# Reading a nanobody interface on a universal stress protein

A phenylalanine in a loop stands out at this site on a universal stress protein from Alphaproteobacteria, amid acidic and aliphatic side chains. The binder is a nanobody.

Target sequence: MPSSRVFLVVVDDSPEMRAALRFACRRARSSGGQVALLRVIEPAEYQHFASIGNLMRQEARQAAEELLDRLAGEVNSVSGHMPVLYVREGDPREELIKVITEEPSISVLVLGADTGSKGPGPLVTALTGKYVGKLRVPVTIVPGSLTAEQIDQIT

Starting binder: QVQLQESGGGLVQAGGSLRLSCTASGRTSSIYIMGWFRQAPGKDREFVAAIGWRTGATDNAGSVKGRFTISRDNAKNTVYLQMNSLKPEDTAVYYCAARGIKTSPSESAYDYWGQGTQVTVSS

Structure prediction before any mutation:
């Protein structure tokens, strides 16, 4: 296979994201592919701080950059390559579809599923429901309860 | 969760100064923004000043520009509001507030509020 795969991971601070990230890194390493990271900054809900939107945006952007910097090092260590980094602002469902559409090199989407009582999370829910018809790439859903050892055994 | 505790309120003469403090405890790593709001009797709560936890950037309401300064001490999880050249119209209950971030996709963003501290400026 001449073209390499690009595994896209949507990142946040959740434990289920970490499972998805490890899975993607291991798959990228074993296939000679790459990892891409997407952080979506959601608009602030209307609250008393709404009038300081520029300050809020600056803080959210800085937090996203710090998260991505930490994760990029981990991706490089586990997968062997520095990841491609994307930062978007907006609705995570819509921005995810836009990135997949705009970046044809992305070949697989990897999502972590929360295994707690509140369901698997809004992206997993959306992409197994209303948004499934908008996908052009396969989706791998990784249970957040999987340990690093369990992930390593299947990758 | 985050708990906010204000201090430093009191009675002061017009032209005087006060310094309010607000200390955050609990899961403070989730805080984006801390700031101050105030509410005078019979009026709506209004924004006074805010500071970004990571960037240190600040914003002040026009009514207090040049007189009030917000600052932070991240080692103590504390923000300060230095209030100078106080006027009777600054009389209000001052509330510390913090804006948190969601740490997972299943969480909502949330605001935290202190209980308030009274500032009274006599003429």
């Amino acid at each position: 296979m001449p073209s390499s795969r690009v595994f896209l991971v949507v990142v946040d601070d959740s434990p289920e994201m970490r499972a998805a990230l490890r899975f993607a890194c291991r798959r990228a390493r074993s296939s000679g592919g790459q990892v891409a990271l997407l952080r979506v900054i959601e608009p602030a809900e209307y609250q008393h701080f709404a009038s300081i939107g520029n300050l809020m945006r600056q803080e959210a952007r800085q937090a996203a950059e710090e998260l991505l910097d930490r994760l990029a090092g981990e991706v490089n260590s586990v997968s062997g390559h520095m990841p491609v980094l994307y930062v978007r602002e907006g609705d995570p469902r819509e921005e995810l579809i836009k990135v997949i559409t705009e970046e044809p090199s992305i070949s697989v989407l990897v999502l972590g599923a929360d295994t707690g009582s509140k369901g698997p999370g809004p992206l997993v829910t959306a992409l197994t429901g209303k948004y499934v018809g908008k996908l052009r790439v396969p989706v791998t859903i990784v249970p957040g309860s999987l340990t690093a050892e369990q992930i390593d055994q299947i990758t | 969760q985050v708990q906010l505790q204000e201090s430093g309120g009191g009675l002061v003469q017009a032209g005087g100064s006060l310094r309010l403090s607000c200390t955050a405890s609990g899961r403070t790593s989730s805080i984006y923004i801390m700031g101050w709001f105030r509410q005078a009797p019979g009026k709506d709560r209004e924004f006074v000043a805010a500071i970004g936890w990571r960037t240190g950037a600040t914003d002040n309401a026009g009514s207090v520009k040049g007189r009030f300064t917000i600052s932070r001490d991240n080692a103590k999880n504390t923000v300060y509001l230095q209030m100078n050249s106080l006027k009777p119209e600054d009389t209000a209950v001052y509330y510390c507030a913090a804006r948190g971030i969601k740490t997972s996709p299943s969480e909502s963003a949330y605001d935290y509020w202190g209980q308030g501290t009274q500032v009274t400026v006599s003429s």

All structures and binding effects here are computed, and none is measured. Numbering runs sequentially along each chain, without an antibody scheme.

Initially, the binder's CDR1 and CDR2 loops meet a target helix bearing L55, M56 and E59, while CDR3 reaches target D13, E42 and P122. Each step edits the binder, starting from the running best.

## Step 1: I33L

I33 in CDR1 rests against target L55 and M56. Is any binding benefit predicted from I33L?

Result: None; it is a predicted liability. The variant has no reliable pose, so contacts cannot explain why.

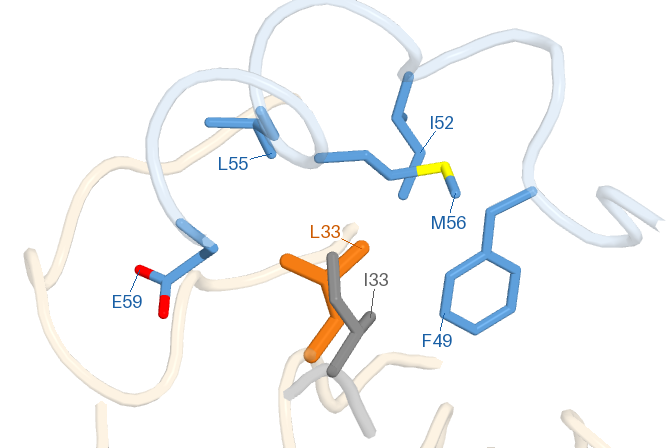
I33L near target L55 and M56, with the old side chain gray, the new one orange and target residues blue. Dashes in these pictures mark polar contacts in a single prediction; only those that persist from model to model count as bonds in the text.

## Step 2: P105Y and D111Q

In CDR3, P105 touches target P122, and D111 has no lasting contact. Would these edits leave predicted binding unaffected?

Result: No, predicted binding rises, and both are kept. Y105 nestles among target V10, V11, D12, V40, P92 and L123. It hydrogen-bonds to R39 and the V11 and V40 backbones, and through its own backbone to D12. Q111 meets target F49. Tyrosine seems to fill a pocket with polar partners, but this step cannot divide the credit.

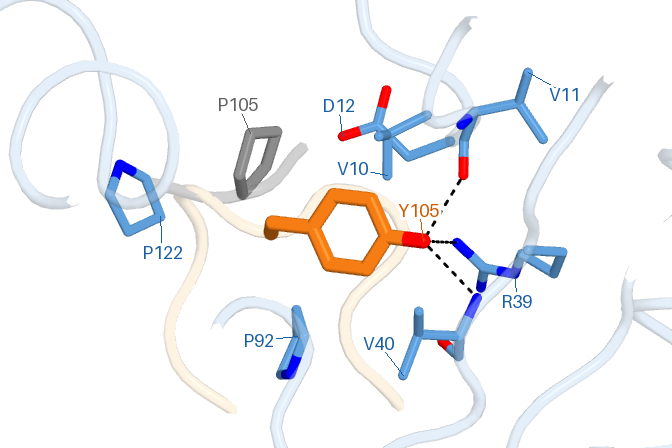
P105Y among target V10, V11, D12, R39 and V40.

## Step 3: R99G and Y105S

R99 in CDR3 touches target M56, and Y105 fills the pocket. Does this pair damage modelled binding?

Result: It does, severely. No dependable pose emerges. Removing two large side chains probably costs packing, though neither edit is isolated.

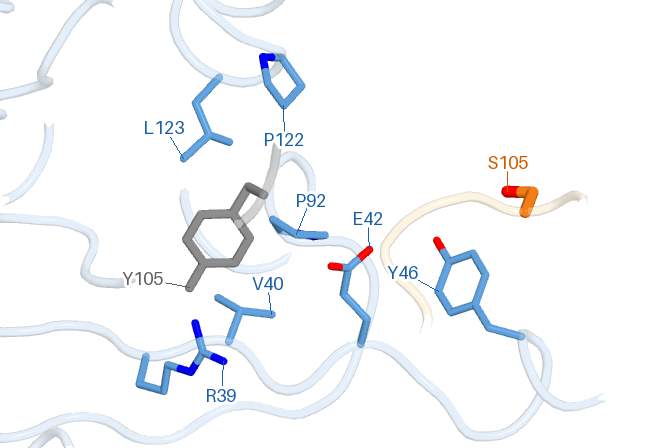
Y105S overlaid on the earlier pose, near target R39, V40 and P92.

## Step 4: I33L and Y105W

I33 contacts target L55 and M56, while Y105 hydrogen-bonds within the pocket. Is this version a better predicted binder than the running best?

Result: No, it is predicted to be poorer. L33 adds target I52. W105 contacts target V10, D12, P92 and P122 but lacks the bonds to V11, V40 and R39. That loss may matter, although I33L alone also hurt.

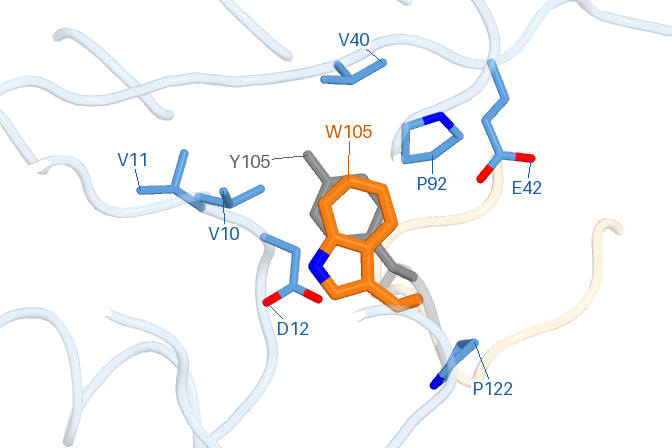
Y105W beside target V10, D12, P92 and P122.

## Step 5: I51D

I51 in CDR2 only grazes target L55. Should we expect any binding benefit from I51D?

Result: None; it is a major predicted liability, with no trustworthy pose. This position usually faces the nanobody core, where a charge could unsettle CDR2.

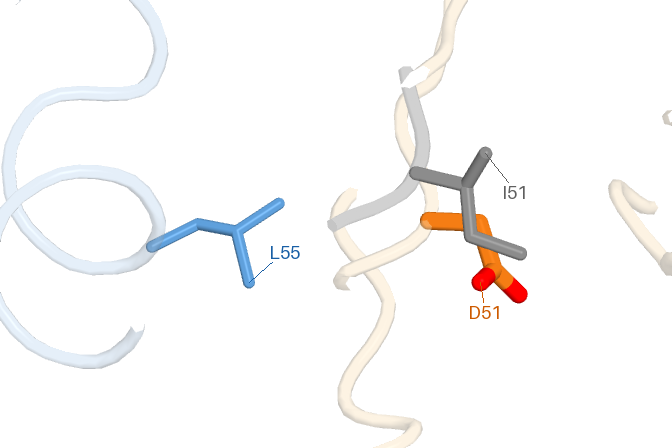
I51D near target L55.

## Step 6: R99G and Y105G

R99 leans on target M56, and Y105 occupies the pocket. Is it true that these edits leave computed binding unchanged?

Result: No, computed binding drops. Neither glycine holds a contact, and the pose moves. Binder K102 loses its salt bridge to target E42, and binder T103 its backbone bond to target D13, suggesting that CDR3 has lost its anchoring.

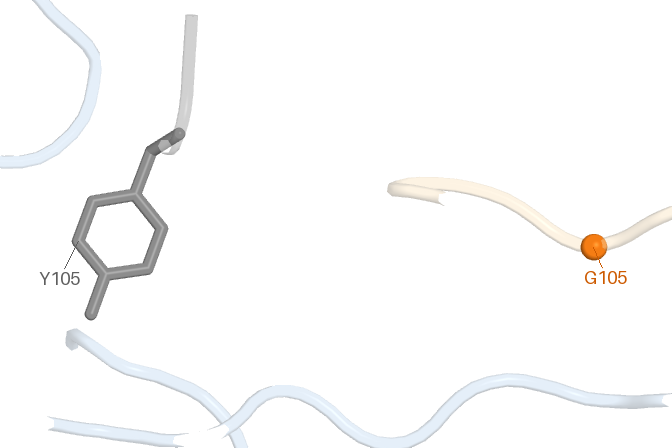
Y105G with the old binder overlaid on the new pose, no target residue being near enough to draw.

## Step 7: G52S and A57G

In CDR2, G52 brushes target L55 and E59, and A57 brushes target L55 and Q58. Do these edits harm predicted binding?

Result: They do; predicted binding suffers greatly, and no convincing pose remains. Serine may crowd the helix, or glycine may loosen the loop.

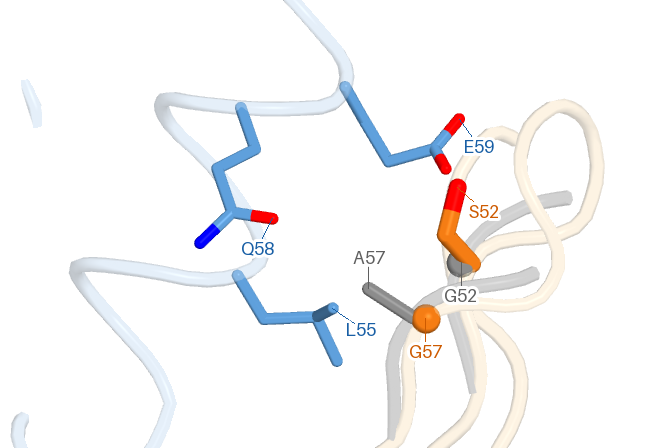
G52S and A57G overlaid on the earlier pose, beside target L55, Q58 and E59.

## Step 8: Y105F

The Y105 side chain hydrogen-bonds to target V11, V40 and R39. Is the Y105F version expected to outdo the running best?

Result: No, it is a poorer predicted binder. F105 stays against target V10, D12, P92 and L123, but those bonds vanish. Only the hydroxyl is removed, so its bonds probably make the difference.

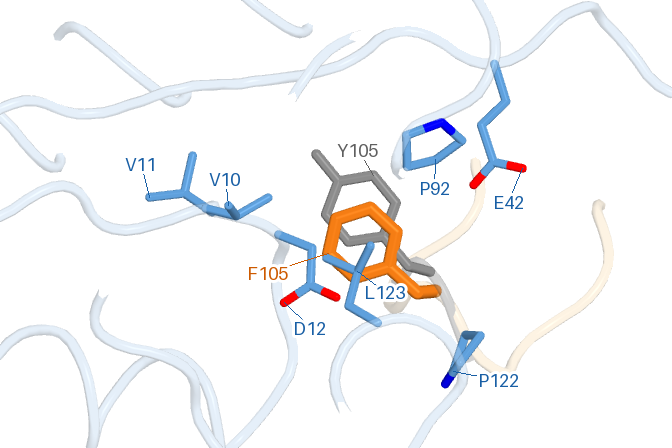
Y105F among target V10, D12, P92 and L123.

## Step 9: R99I

R99 lies against target M56. Is there any modelled binding benefit from R99I?

Result: Yes, a predicted benefit, and the edit is kept. I99 contacts target F49 instead, a nonpolar pairing that may help in this particular design.

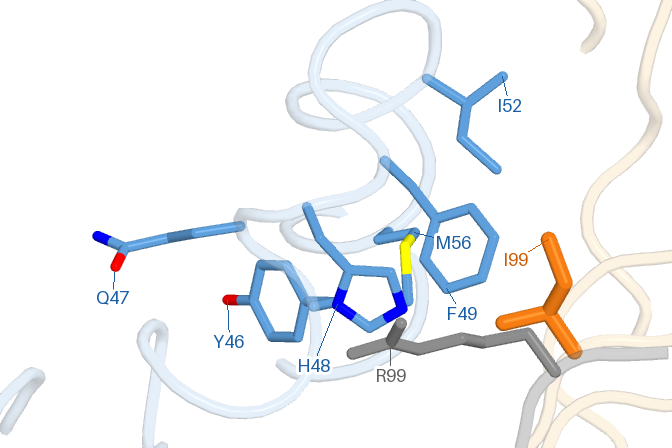
R99I near target F49 and M56.

## Step 10: Y32A

Y32 in CDR1 touches target E59 and A63. Would Y32A leave predicted binding unaffected?

Result: No, predicted binding rises, and the edit is kept. A32 meets target M56 and E59. Binder framework residues F37 and F47 gain target I52 and F49 respectively, while binder I99 and Q111 leave F49. A smaller side chain may let the helix settle more comfortably.

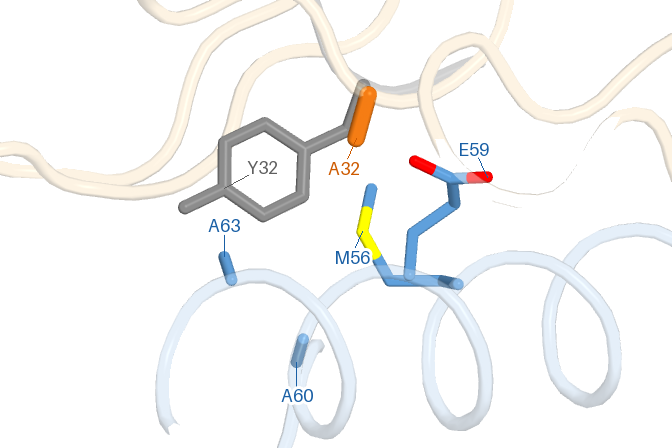
Y32A beside target M56, E59 and A63.

## Step 11: Y105P

Y105 still fills the pocket between target V10, V40 and P92. Does restoring proline damage computed binding?

Result: It does; computed binding suffers. P105 touches only target D12 and P122. Losing ring packing and hydrogen bonds is the likely cause, supporting a role for tyrosine in step 2.

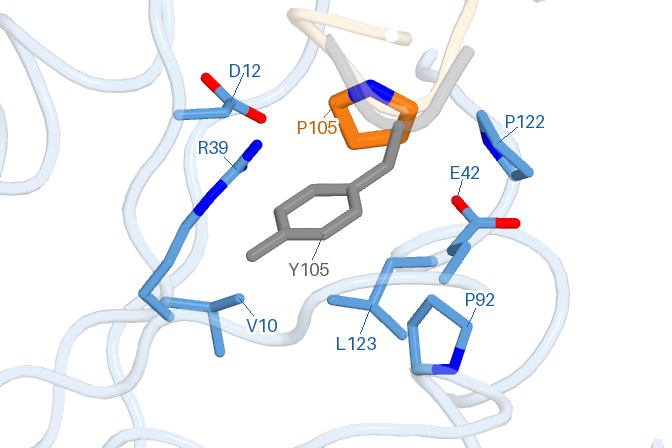
Y105P near target D12 and P122.

## Step 12: I99R

I99 now contacts target Y46 and M56. Is the I99R version a better predicted binder than the running best?

Result: No, their predictions are on par, and I99 stays. R99 touches target Q47 and M56. Isoleucine's earlier advantage may have depended on its F49 contact.

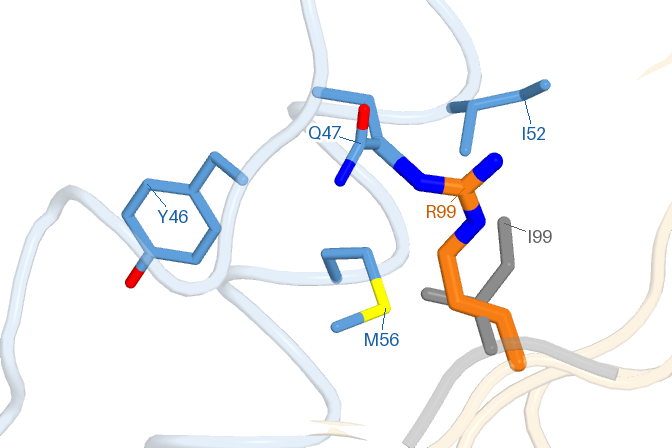
I99R near target Y46, Q47 and M56.

## Step 13: I33L and I99R

I33 touches target L55 and M56, and I99 touches target Y46 and M56. Is any binding benefit predicted from this pair?

Result: No benefit and no harm are predicted, so the running best stands. L33 keeps both contacts, and R99 keeps M56. Leucine's cost apparently depends on the surrounding design.

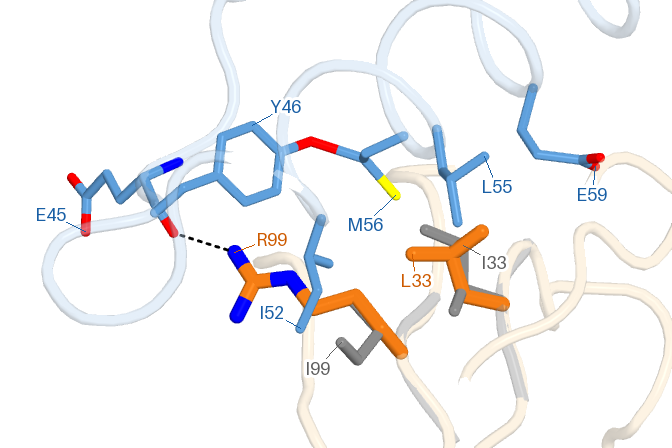
I33L and I99R near target Y46, L55 and M56.

## Step 14: I99R and G100E

I99 sits against target Y46 and M56, and neighboring G100 skims M56. Would these edits leave modelled binding unchanged?

Result: No, modelled binding rises, and both are kept. R99 contacts target M56, which E100 merely skims. Since I99R alone was neutral, G100E probably drives the gain, though the contacts do not show how.

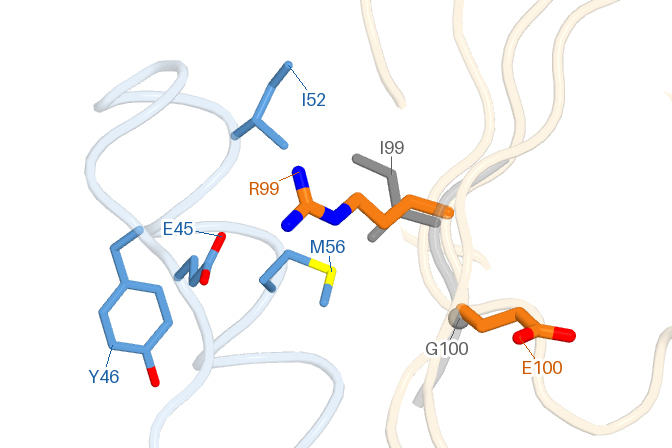
I99R and G100E near target Y46 and M56.

## Step 15: G52K and G56Y

Both CDR2 glycines lightly touch target E59. Do these edits damage predicted binding?

Result: They do, severely, leaving no reliable pose. Bulky side chains may not fit where the loop approaches the helix, though either edit could be responsible.

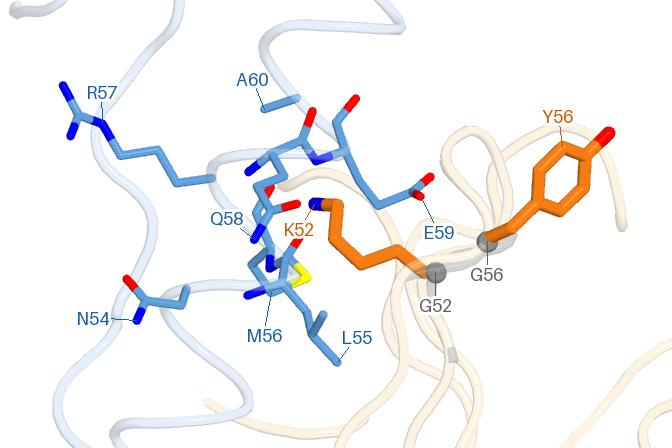
G52K and G56Y overlaid on the earlier pose, near target L55, Q58 and E59.

## Step 16: Y105F

Y105 retains its bonds to target V11, V40 and R39. In this updated design, is Y105F expected to beat the running best?

Result: No, it is a far poorer predicted binder. F105 leaves the pocket for target A44, and binder K102 loses target E42. The hydroxyl seems to help hold CDR3 in place.

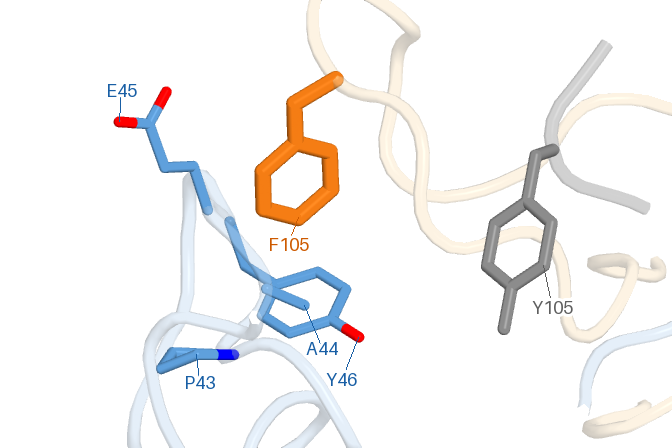
Y105F near target A44, with the old binder overlaid on the new pose.

## Step 17: A57V and T103G

A57 grazes target L55 and Q58, while T103 in CDR3 bonds backbone to backbone with target D13. Is any binding benefit predicted from this pair?

Result: None; it is a large predicted liability. V57 presses against L55 and Q58, G103 loses contact, and the pose shifts, pulling binder F37 and F47 off target F49 and I52. Added bulk, added flexibility or both could be responsible.

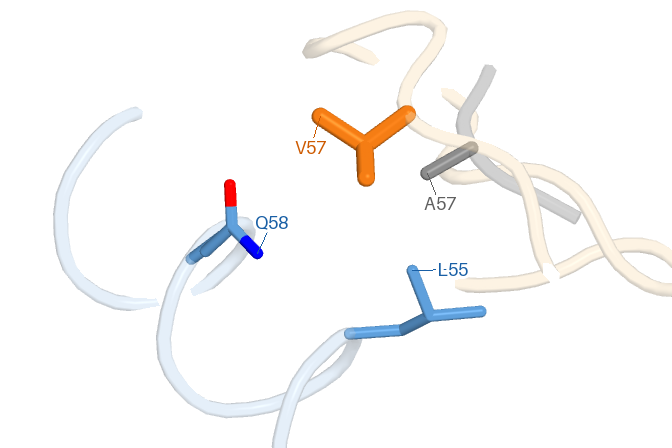
A57V beside target L55 and Q58.

## What this target wants

The best design comes from step 14 and carries Y32A, G100E, P105Y and D111Q. Its modelled interface is confident, and its predicted binding far exceeds the starting binder's.

Final binder: QVQLQESGGGLVQAGGSLRLSCTASGRTSSIAIMGWFRQAPGKDREFVAAIGWRTGATDNAGSVKGRFTISRDNAKNTVYLQMNSLKPEDTAVYYCAAREIKTSYSESAYQYWGQGTQVTVSS

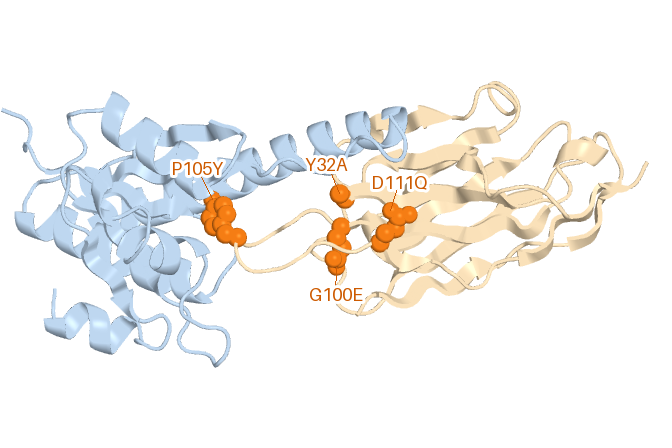
The final complex, with the target pale blue, the binder pale orange and changed side chains as orange spheres.

The predictions most clearly favor tyrosine at binder position 105, its ring among target V10, V40 and P92 and its hydroxyl reaching polar partners. Nearby, binder K102 pairs with target E42, and the binder's T103 backbone bonds to target D13.

Along the helix, the favored design sets nonpolar binder residues I33, F37 and F47 against target F49, I52, L55 and M56. Binder W53, R54 and T55 hydrogen-bond to target E59, and R54 forms salt bridges with target E59 and E66. The predictions prefer alanine to tyrosine at binder position 32, accept arginine or isoleucine at 99, and favor glutamate at 100 alongside R99.

They argue against replacing binder Y105 or putting aspartate at 51. Binder G52, G56, A57 and T103 also seem best left alone, though they were only edited in pairs.